# Side-chain preferences at the interface of a minibinder with a putative pre-16S rRNA nuclease

The target is a putative pre-16S rRNA nuclease from the Bacteroidota/Chlorobiota group.

Target sequence: MVSKYLGIDYGLKRVGIAVSDEGKTISFSRTTFENDSNLFDKILNICREDLISKIIIGLPVKLNSEDTHITQSVKTFSAELKDFLNKQNIFPDFFFIDERYTSSLAQSYITESVKSKKKRKNKSLTDSISAQIILQDFLDREKNLTN

Starting minibinder sequence: MEDEIREVIREFNERLRKLKEHLREFLRDLAELAANASEDEKEQYVIAYKIQEFKFRRRYRKIKREFYRKLRELRRRR

Predicted starting complex, target first:
């Protein structure tokens, strides 16, 4: 089995999930989890099912103080997830991607491409597409650097 | 001045070539996956294509804006 990469759009209420193809060229949205006590177990299951070797997490790096609180929450989440997975003998590499442009890109895509007003306001859809774009940005950068 | 203009054009063309090459590689890989796709997977492949197309358009506009900005700067030196 060939490994895949996992993309995460972390939020205080919801966590968007994306997974790559085996060729690590294309990102696909997978689901959105509630940010509750079952979150780490759900991520563990994906890591096992898809043989996740890299986890890419969006990191908001803005000058706004509200974004600073979210930035710390993302870093804490990442450290706790890494510790949890390591205790389960799973050792993916962790990476952060600057989220300043991916959230704007996700919203612009939804505005241009999703016709239903209800679907455009669906936060679960927005979170999973954001995770997909976060992961796609990492995949694109990795390919450009090797080329 | 003419040498400087030629270099700006060369840089623009090289950035476009790299962008098109990346898109071409992405589309080739997507087509290979789509050839074996189930009906449930087809919508996901369309979404992946649209996201990459959207990223390509944004990158192209940025490259074009920078190109014209550099040309304007060179013309002011005359």
């Amino acid at each position: 089995m060939v490994s895949k990469y996992l993309g995460i759009d972390y939020g205080l209420k919801r966590v968007g999930i994306a997974v790559s193809d085996e060729g690590k060229t294309i990102s696909f949205s997978r689901t959105t989890f509630e940010n509750d006590s079952n979150l780490f177990d759900k991520i563990l299951n994906i890591c096992r099912e898809d043989l996740i070797s890299k986890i890419i997490i969006g990191l908001p790096v803005k000058l706004n103080s509200e974004d600073t609180h979210i930035t710390q929450s993302v870093k804490t989440f990442s450290a706790e997830l890494k510790d949890f997975l390591n205790k389960q003998n799973i050792f993916p590499d962790f990476f952060f991607i600057d989220e300043r442009y991916t959230s704007s890109l996700a919203q612009s895509y939804i505005t241009e491409s999703v016709k239903s007003k209800k679907k455009r306001k669906n936060k679960s859809l927005t979170d999973s597409i954001s995770a997909q774009i976060i992961l796609q940005d990492f995949l694109d950068r990795e390919k450009n650097l090797t080329n | 001045m003419e040498d400087e203009i030629r270099e700006v054009i060369r840089e623009f063309n090289e950035r476009l070539r790299k962008l098109k090459e990346h898109l071409r590689e992405f589309l080739r890989d997507l087509a290979e996956l789509a050839a074996n796709a189930s009906e449930d997977e087809k919508e996901q492949y369309v979404i992946a294509y649209k996201i990459q197309e959207f990223k390509f358009r944004r990158r192209y506009r940025k490259i074009k804006r920078e190109f014209y900005r550099k040309l304007r700067e060179l013309r002011r030196r005359r």

All structures and binding outcomes described here are computed predictions, and none comes from an assay.

## The first helix and the target loop around Ile26

Should His22Ser and Leu33Tyr be adopted, the target is predicted to be held more weakly. In the binder's first helix, His22 rests against the target's Asp140 and hydrogen bonds to it, whereas the shorter serine makes no lasting contact. Tyr33 gains a hydrogen bond to the target's Asp21, but trades the leucine's contact with Phe28 for one with Ile26. The lost bond to Asp140 is a plausible cause, although the two mutations cannot be separated. The starting design remains the parent sequence.

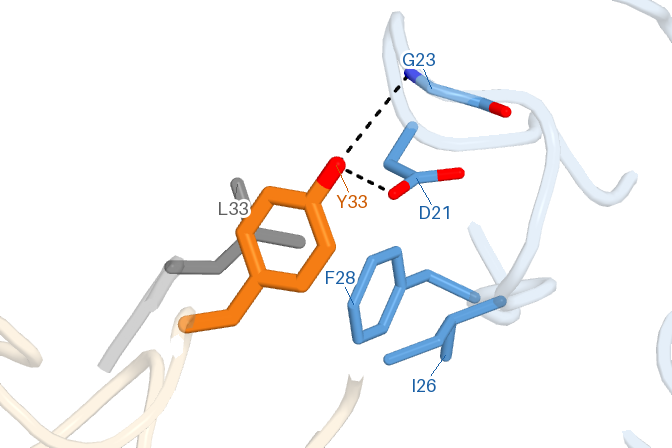
Leu33Tyr near the target's Asp21, Ile26 and Phe28, with the old side chain in gray, the new one in orange and target residues in blue. These views use one predicted model apiece and draw its polar contacts as dashes; the discussion ignores those that don't recur across predictions.

If Leu30Phe and Lys50Asp are made, binding is likely to be poorer. In the parent sequence, Leu30 lies against the target's Ile26, and Lys50, in the second helix, against its Tyr109. The variant cannot be placed reliably on the target, so it is unclear whether the bulkier ring or the reversed charge is responsible. Neither is kept.

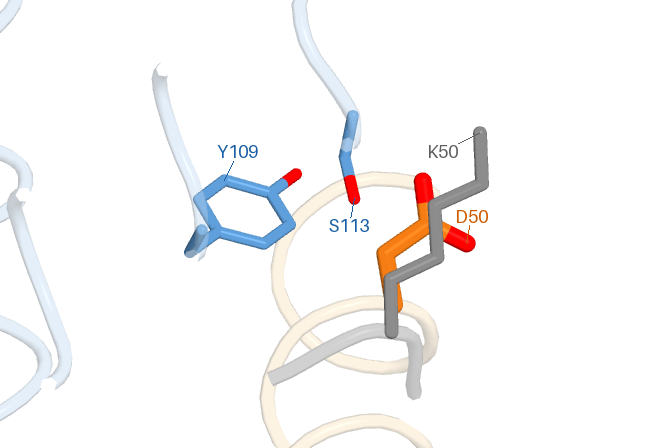
Lys50Asp beside the target's Tyr109 and Ser113.

## The second helix and the target's helical face

Given Lys50Leu alone, the variant is expected to surpass the parent sequence in binding. Where the lysine meets the target's Tyr109, the leucine meets Ser113. Its neighbours also resettle: the binder's Ile51 leaves Tyr109 for Ile110 and Gln136, and its Phe54 leaves Ser108 and Glu112 for Ala106. An uncharged side chain may let this stretch of helix sit closer to the target's nonpolar residues. Lys50Leu is carried forward.

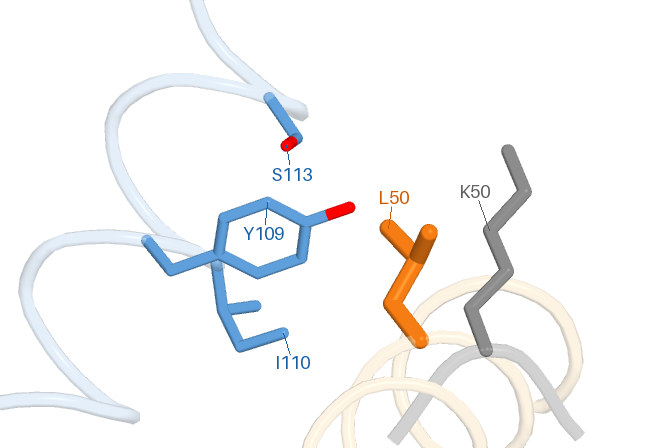
Lys50Leu with the target's Tyr109, Ile110 and Ser113.

For predicted binding, Gln44Leu with Lys62Ser is very harmful. The binder's Gln44 lies against the target's Phe28, while leucine only grazes Phe28 and Ser29. Serine at 62 loses merely a faint contact with the target's Asn147. The contacts that the binder's Ile51 and Phe54 have just gained also disappear, suggesting that the helix shifts. Position 44 is the likelier cause, and the pair is dropped.

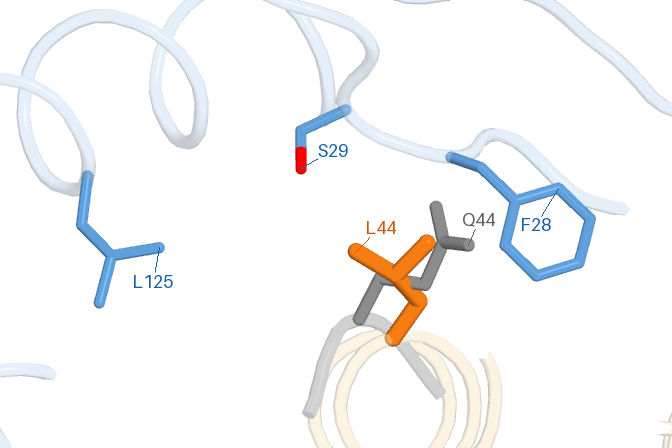
Gln44Leu near the target's Phe28, Ser29 and Leu125.

With Leu50Gly and Gln52His, the binder is predicted to hold the target far less firmly. The parent sequence sets Leu50 against the target's Ser113 and hydrogen bonds through Gln52 to its Asp140. No dependable bound arrangement emerges for the variant. Glycine removes a side chain and tends to destabilise helices, and histidine alters the reach of a hydrogen-bonding group, so either could contribute. Both are discarded.

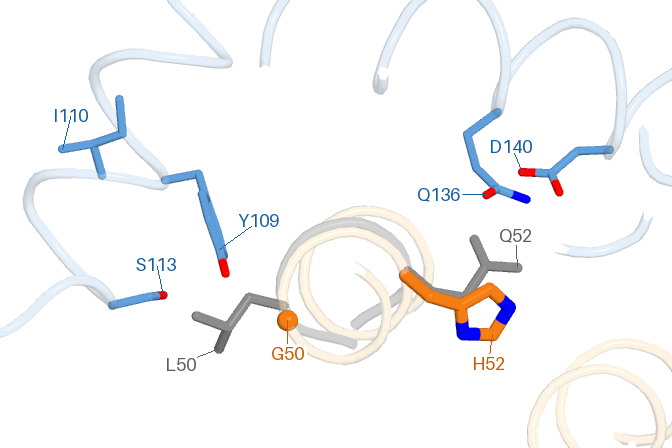
Leu50Gly and Gln52His with the target's Tyr109, Ser113, Gln136 and Asp140.

## The first helix between Thr25 and Asp140

Should His22Tyr and Phe26Trp be adopted, the target is expected to be held more tightly. Tyr22 preserves the histidine's hydrogen bond to the target's Asp140 and its contacts with Lys143 and Leu145. Trp26 keeps the phenylalanine's contacts with the target's Thr25 and Ile26, extends to Gln136 and hydrogen bonds to the backbone of Thr25, as an indole NH can and a phenyl ring cannot. The binder's Gln52 also settles against Gln136. The tryptophan shows the more visible gain, but the credit belongs to the pair, and both enter the parent sequence.

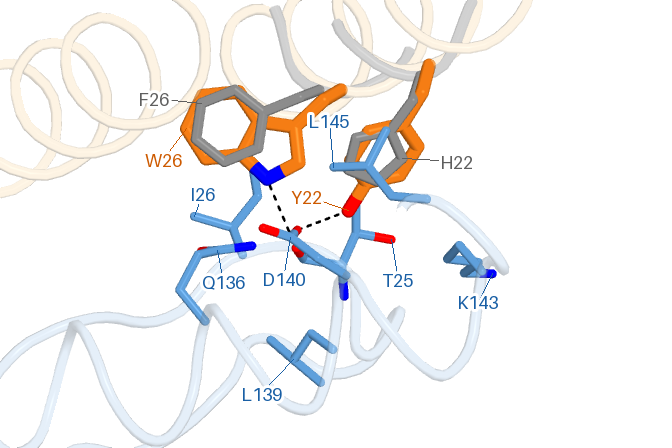
His22Tyr and Phe26Trp with the target's Thr25, Ile26, Gln136, Asp140, Lys143 and Leu145.

## The edge beside Tyr109

If Lys18Leu and Leu50Val are made, binding is likely to be comparable. The binder's residue 18 has no persistent contact with the target in either form. Leu50 lies against the target's Tyr109 in the current model, and the smaller valine does the same, which suggests that the leucine's full length is unnecessary. The parent sequence is retained.

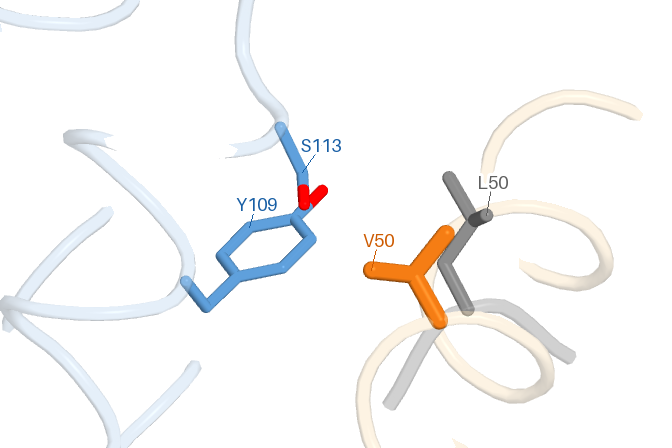
Leu50Val beside the target's Tyr109 and Ser113.

Given Leu50Gln, the variant is expected to roughly equal the parent sequence in binding. Glutamine maintains the contact with the target's Tyr109 and adds a hydrogen bond to it, without evident benefit. Since leucine, valine and glutamine fare alike, the earlier gain may owe more to removing the lysine than to hydrophobicity itself. Leu50 stays.

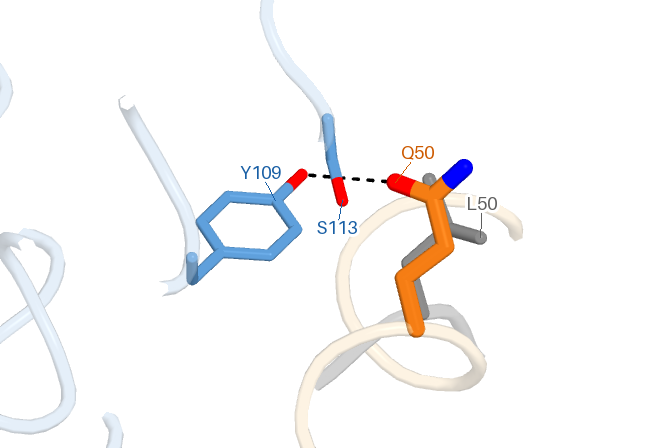
Leu50Gln beside the target's Tyr109 and Ser113.

## The target's C-terminal tail and the residues before it

For predicted binding, Lys18Arg with Phe56Met is beneficial. Arg18, like the lysine, forms no stable contact with the target. Phe56 has none either, but Met56 reaches the target's Leu145, and the binder's Arg59 now lies along Leu145 and Asn147. A flexible, nonpolar methionine may accommodate this tail better than a rigid ring does, though a contribution from Arg18 cannot be excluded. Both are carried forward.

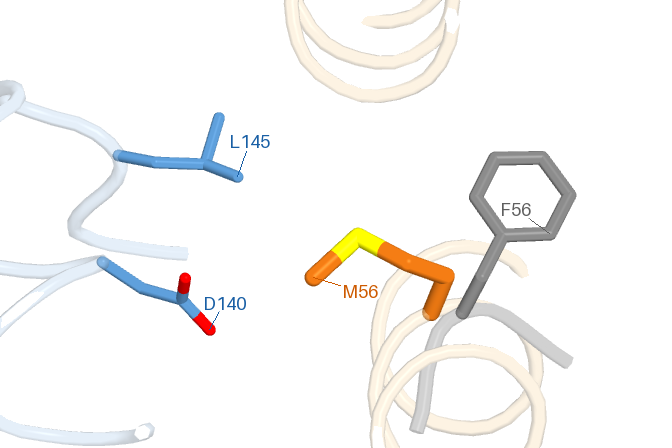
Phe56Met near the target's Asp140 and Leu145.

With Glu43Ala and Arg59Lys, the binder is predicted to hold the target less firmly. Alanine loses the contact of Glu43 with the target's Leu125, and the binder's Ile47 loses Leu125 too. Arg59 hydrogen bonds to the backbone of the target's Leu145 and Asn147, whereas lysine, with the same charge but no guanidinium group, only brushes Asn144. Both ends of this stretch of helix thus appear to loosen, and neither mutation is kept.

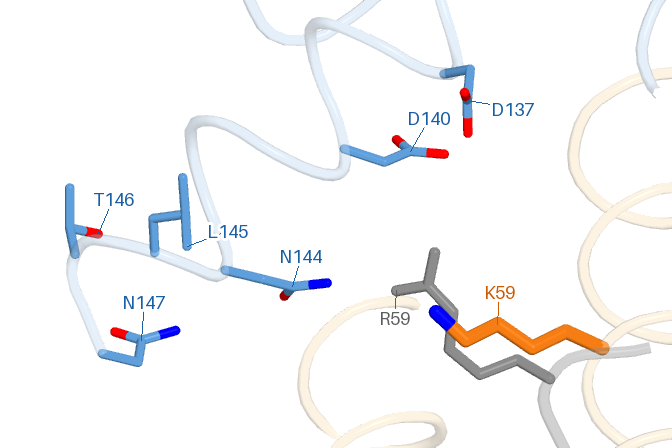
Arg59Lys near the target's Asn144, Leu145 and Asn147.

Should Arg15Lys and Lys55Asn be adopted, the target is predicted to be held more weakly. The binder's Lys55 lies against the target's Gln136 and forms salt bridges with Asp137 and Asp140, all of which the short, neutral asparagine scarcely reaches. Lys15 gives up only a marginal contact with the target's Asn147. The binder's Arg58 picks up a salt bridge to Asp137, but its Arg59 loses part of its hold on the tail. Reduced charge pairing may contribute, and the parent sequence stands.

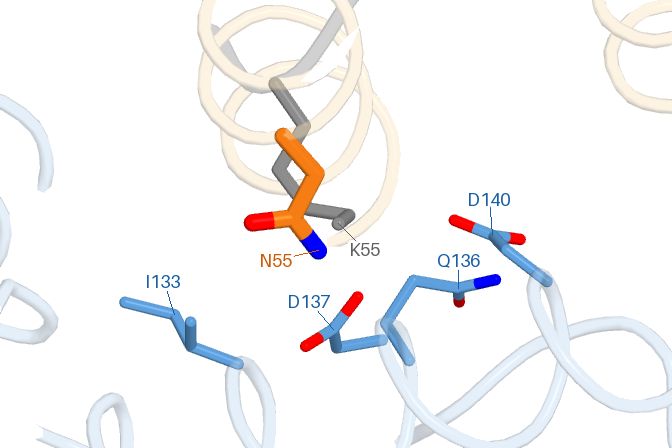
Lys55Asn with the target's Ile133, Gln136, Asp137 and Asp140.

## The patch around Phe28 and Leu125

If Arg15Leu and Gln44Phe are made, binding is likely to be much poorer. The binder's Gln44 here contacts the target's Phe28 and Leu125, while phenylalanine merely skims Phe28 and Ser29. Leu15 loses only the faint contact with Asn147. Both hydrophobic replacements at 44 therefore accompany large losses, which suggests that the slender glutamine fits where branched or aromatic groups do not, although neither is tested alone. The variant is dropped.

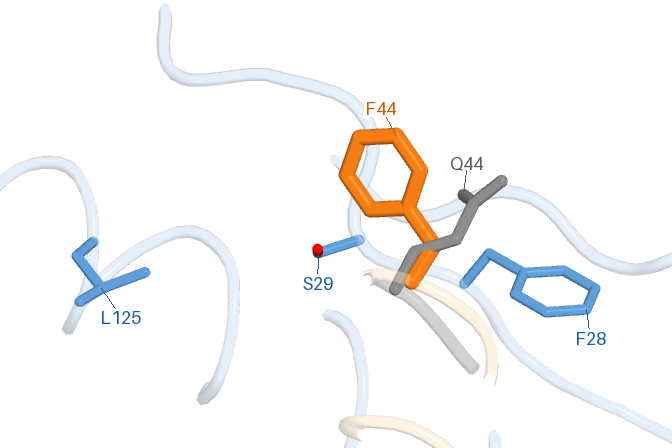
Gln44Phe near the target's Phe28, Ser29 and Leu125.

Given Glu43Asp and Lys55Gly, the variant is expected to bind about as well as the parent sequence. Asp43 contacts the target's Asn122 in place of Leu125, and Gly55 abandons the lysine's salt bridges. However, the binder's Arg58 and Arg59 both pair with the target's Asp137, with Arg59 giving up some of its tail contacts. This may compensate more fully than Arg58 alone does in the Lys55Asn variant. Lys55 is thus replaceable in some settings, but the parent sequence is unchanged.

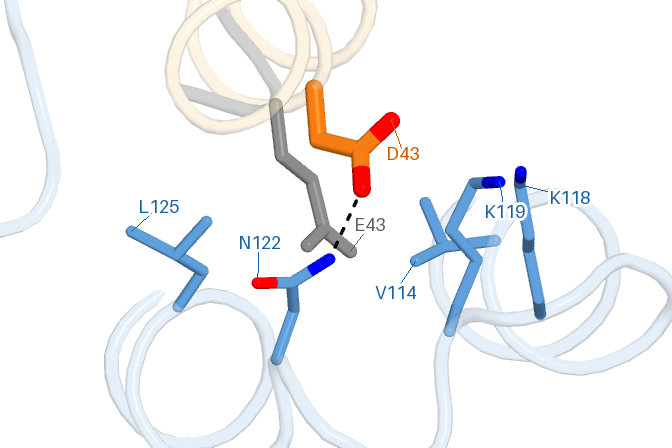
Glu43Asp near the target's Lys118, Asn122 and Leu125.

## The target helix bearing Ile133, Gln136 and Asp140

For predicted binding, Ile51Trp with Arg58Ser is severely harmful. The binder's Ile51 nestles among the target's Ile110, Gln132 and Ile133, whereas Arg58 has only slight contact with Thr102. The variant has no trustworthy bound model. Crowding by the much larger tryptophan is a reasonable inference, but the serine's share is unknown. Both are discarded.

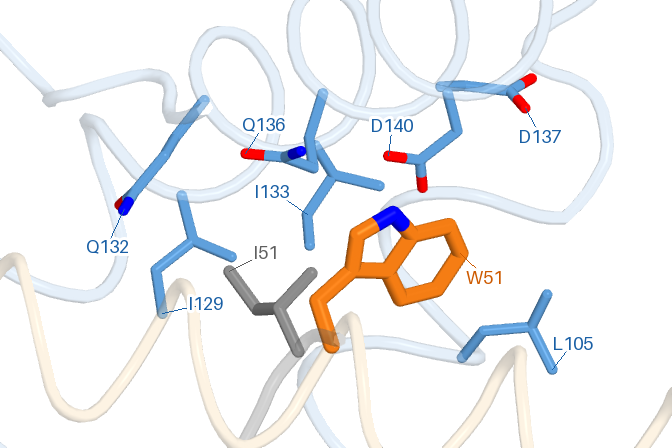
Ile51Trp with the target's Gln132, Ile133 and Gln136.

With Gln52His alone, the binder is predicted to hold the target far less firmly. Gln52 lies against the target's Gln136 and hydrogen bonds to Asp140, and histidine hardly reaches either. The binder's Leu19, Trp26 and Glu43 also lose contacts, with Leu145, Gln136 and Leu125 respectively. The glutamine's reach and hydrogen-bond geometry therefore seem to help seat both helices, and this mutation could by itself account for the earlier result with Leu50Gly. Gln52 stays.

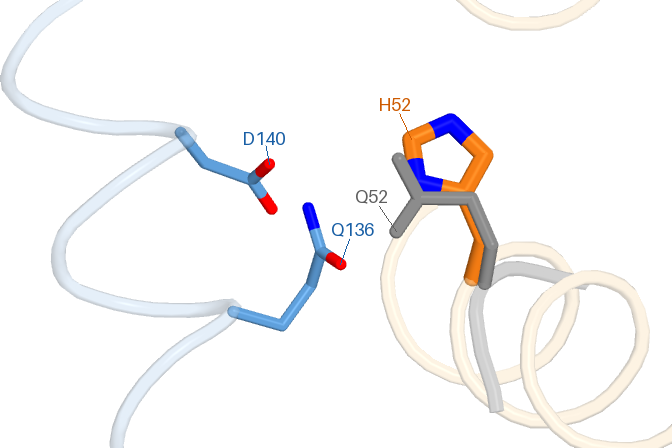
Gln52His beside the target's Gln136 and Asp140.

Should Gln52Glu and Arg59Gly be adopted, the target is expected to be held much more weakly. Glutamate resembles glutamine in shape, but replaces a hydrogen-bond donor with a negative charge close to the target's Asp140. Glycine at 59 forfeits the arginine's contacts with the target's Leu145 and Asn147. Repulsion and release of the tail probably both count, and neither mutation is kept.

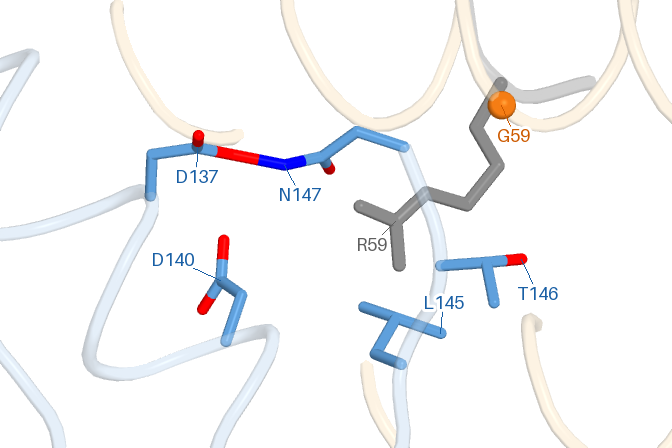
Arg59Gly near the target's Leu145, Thr146 and Asn147.

If Gln52Asp and Lys55Glu are made, binding is likely to be far poorer. The binder residues that hydrogen bond to the target's Asp140 and form salt bridges with Asp137 and Asp140 both become acidic. No credible complex is obtained, which is consistent with repulsion from this acidic surface. The parent sequence is retained.

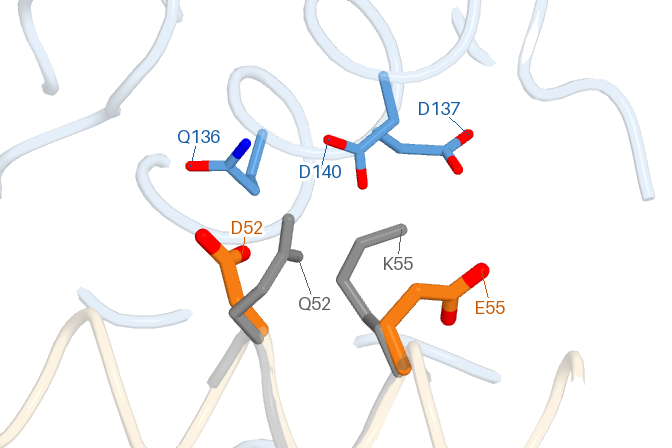
Gln52Asp and Lys55Glu near the target's Gln136, Asp137 and Asp140, with the variant laid onto the earlier design's pose.

## The interface as a whole

The best design carries Lys18Arg, His22Tyr, Phe26Trp, Lys50Leu and Phe56Met. It is predicted to bind far better than the starting design, and its interface is modelled with confidence.

Final sequence: MEDEIREVIREFNERLRRLKEYLREWLRDLAELAANASEDEKEQYVIAYLIQEFKMRRRYRKIKREFYRKLRELRRRR

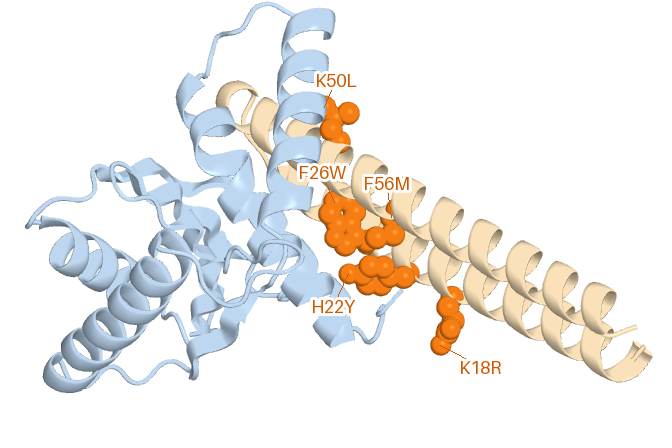
The final complex, with the target in pale blue, the binder in pale orange and side chains that differ from the start as orange spheres.

The predictions favor a binder that offers hydrogen-bond donors and positive charge to the target's Asp137 and Asp140. The clearest preference is for glutamine at binder position 52, supported by tyrosine at 22 and a basic residue nearby, whether Lys55 or the arginines at 58 and 59. Along the binder's first helix, they favor tryptophan at 26 against the target's Thr25 and Ile26, with the leucines at 30 and 33 retained. Along the second, they favor glutamine at 44 by the target's Phe28, a compact hydrophobic residue at 51 between its Ile110 and Ile133, and methionine at 56 with arginine at 59 against its tail. Position 50 accepts leucine, valine or glutamine.

They disfavor histidine at 52 and lysine at 50. On the less direct evidence of paired mutations, they also disfavor acidic residues facing the target's aspartates, leucine or phenylalanine at 44, tryptophan at 51, serine at 22, and aspartate or glycine at 50.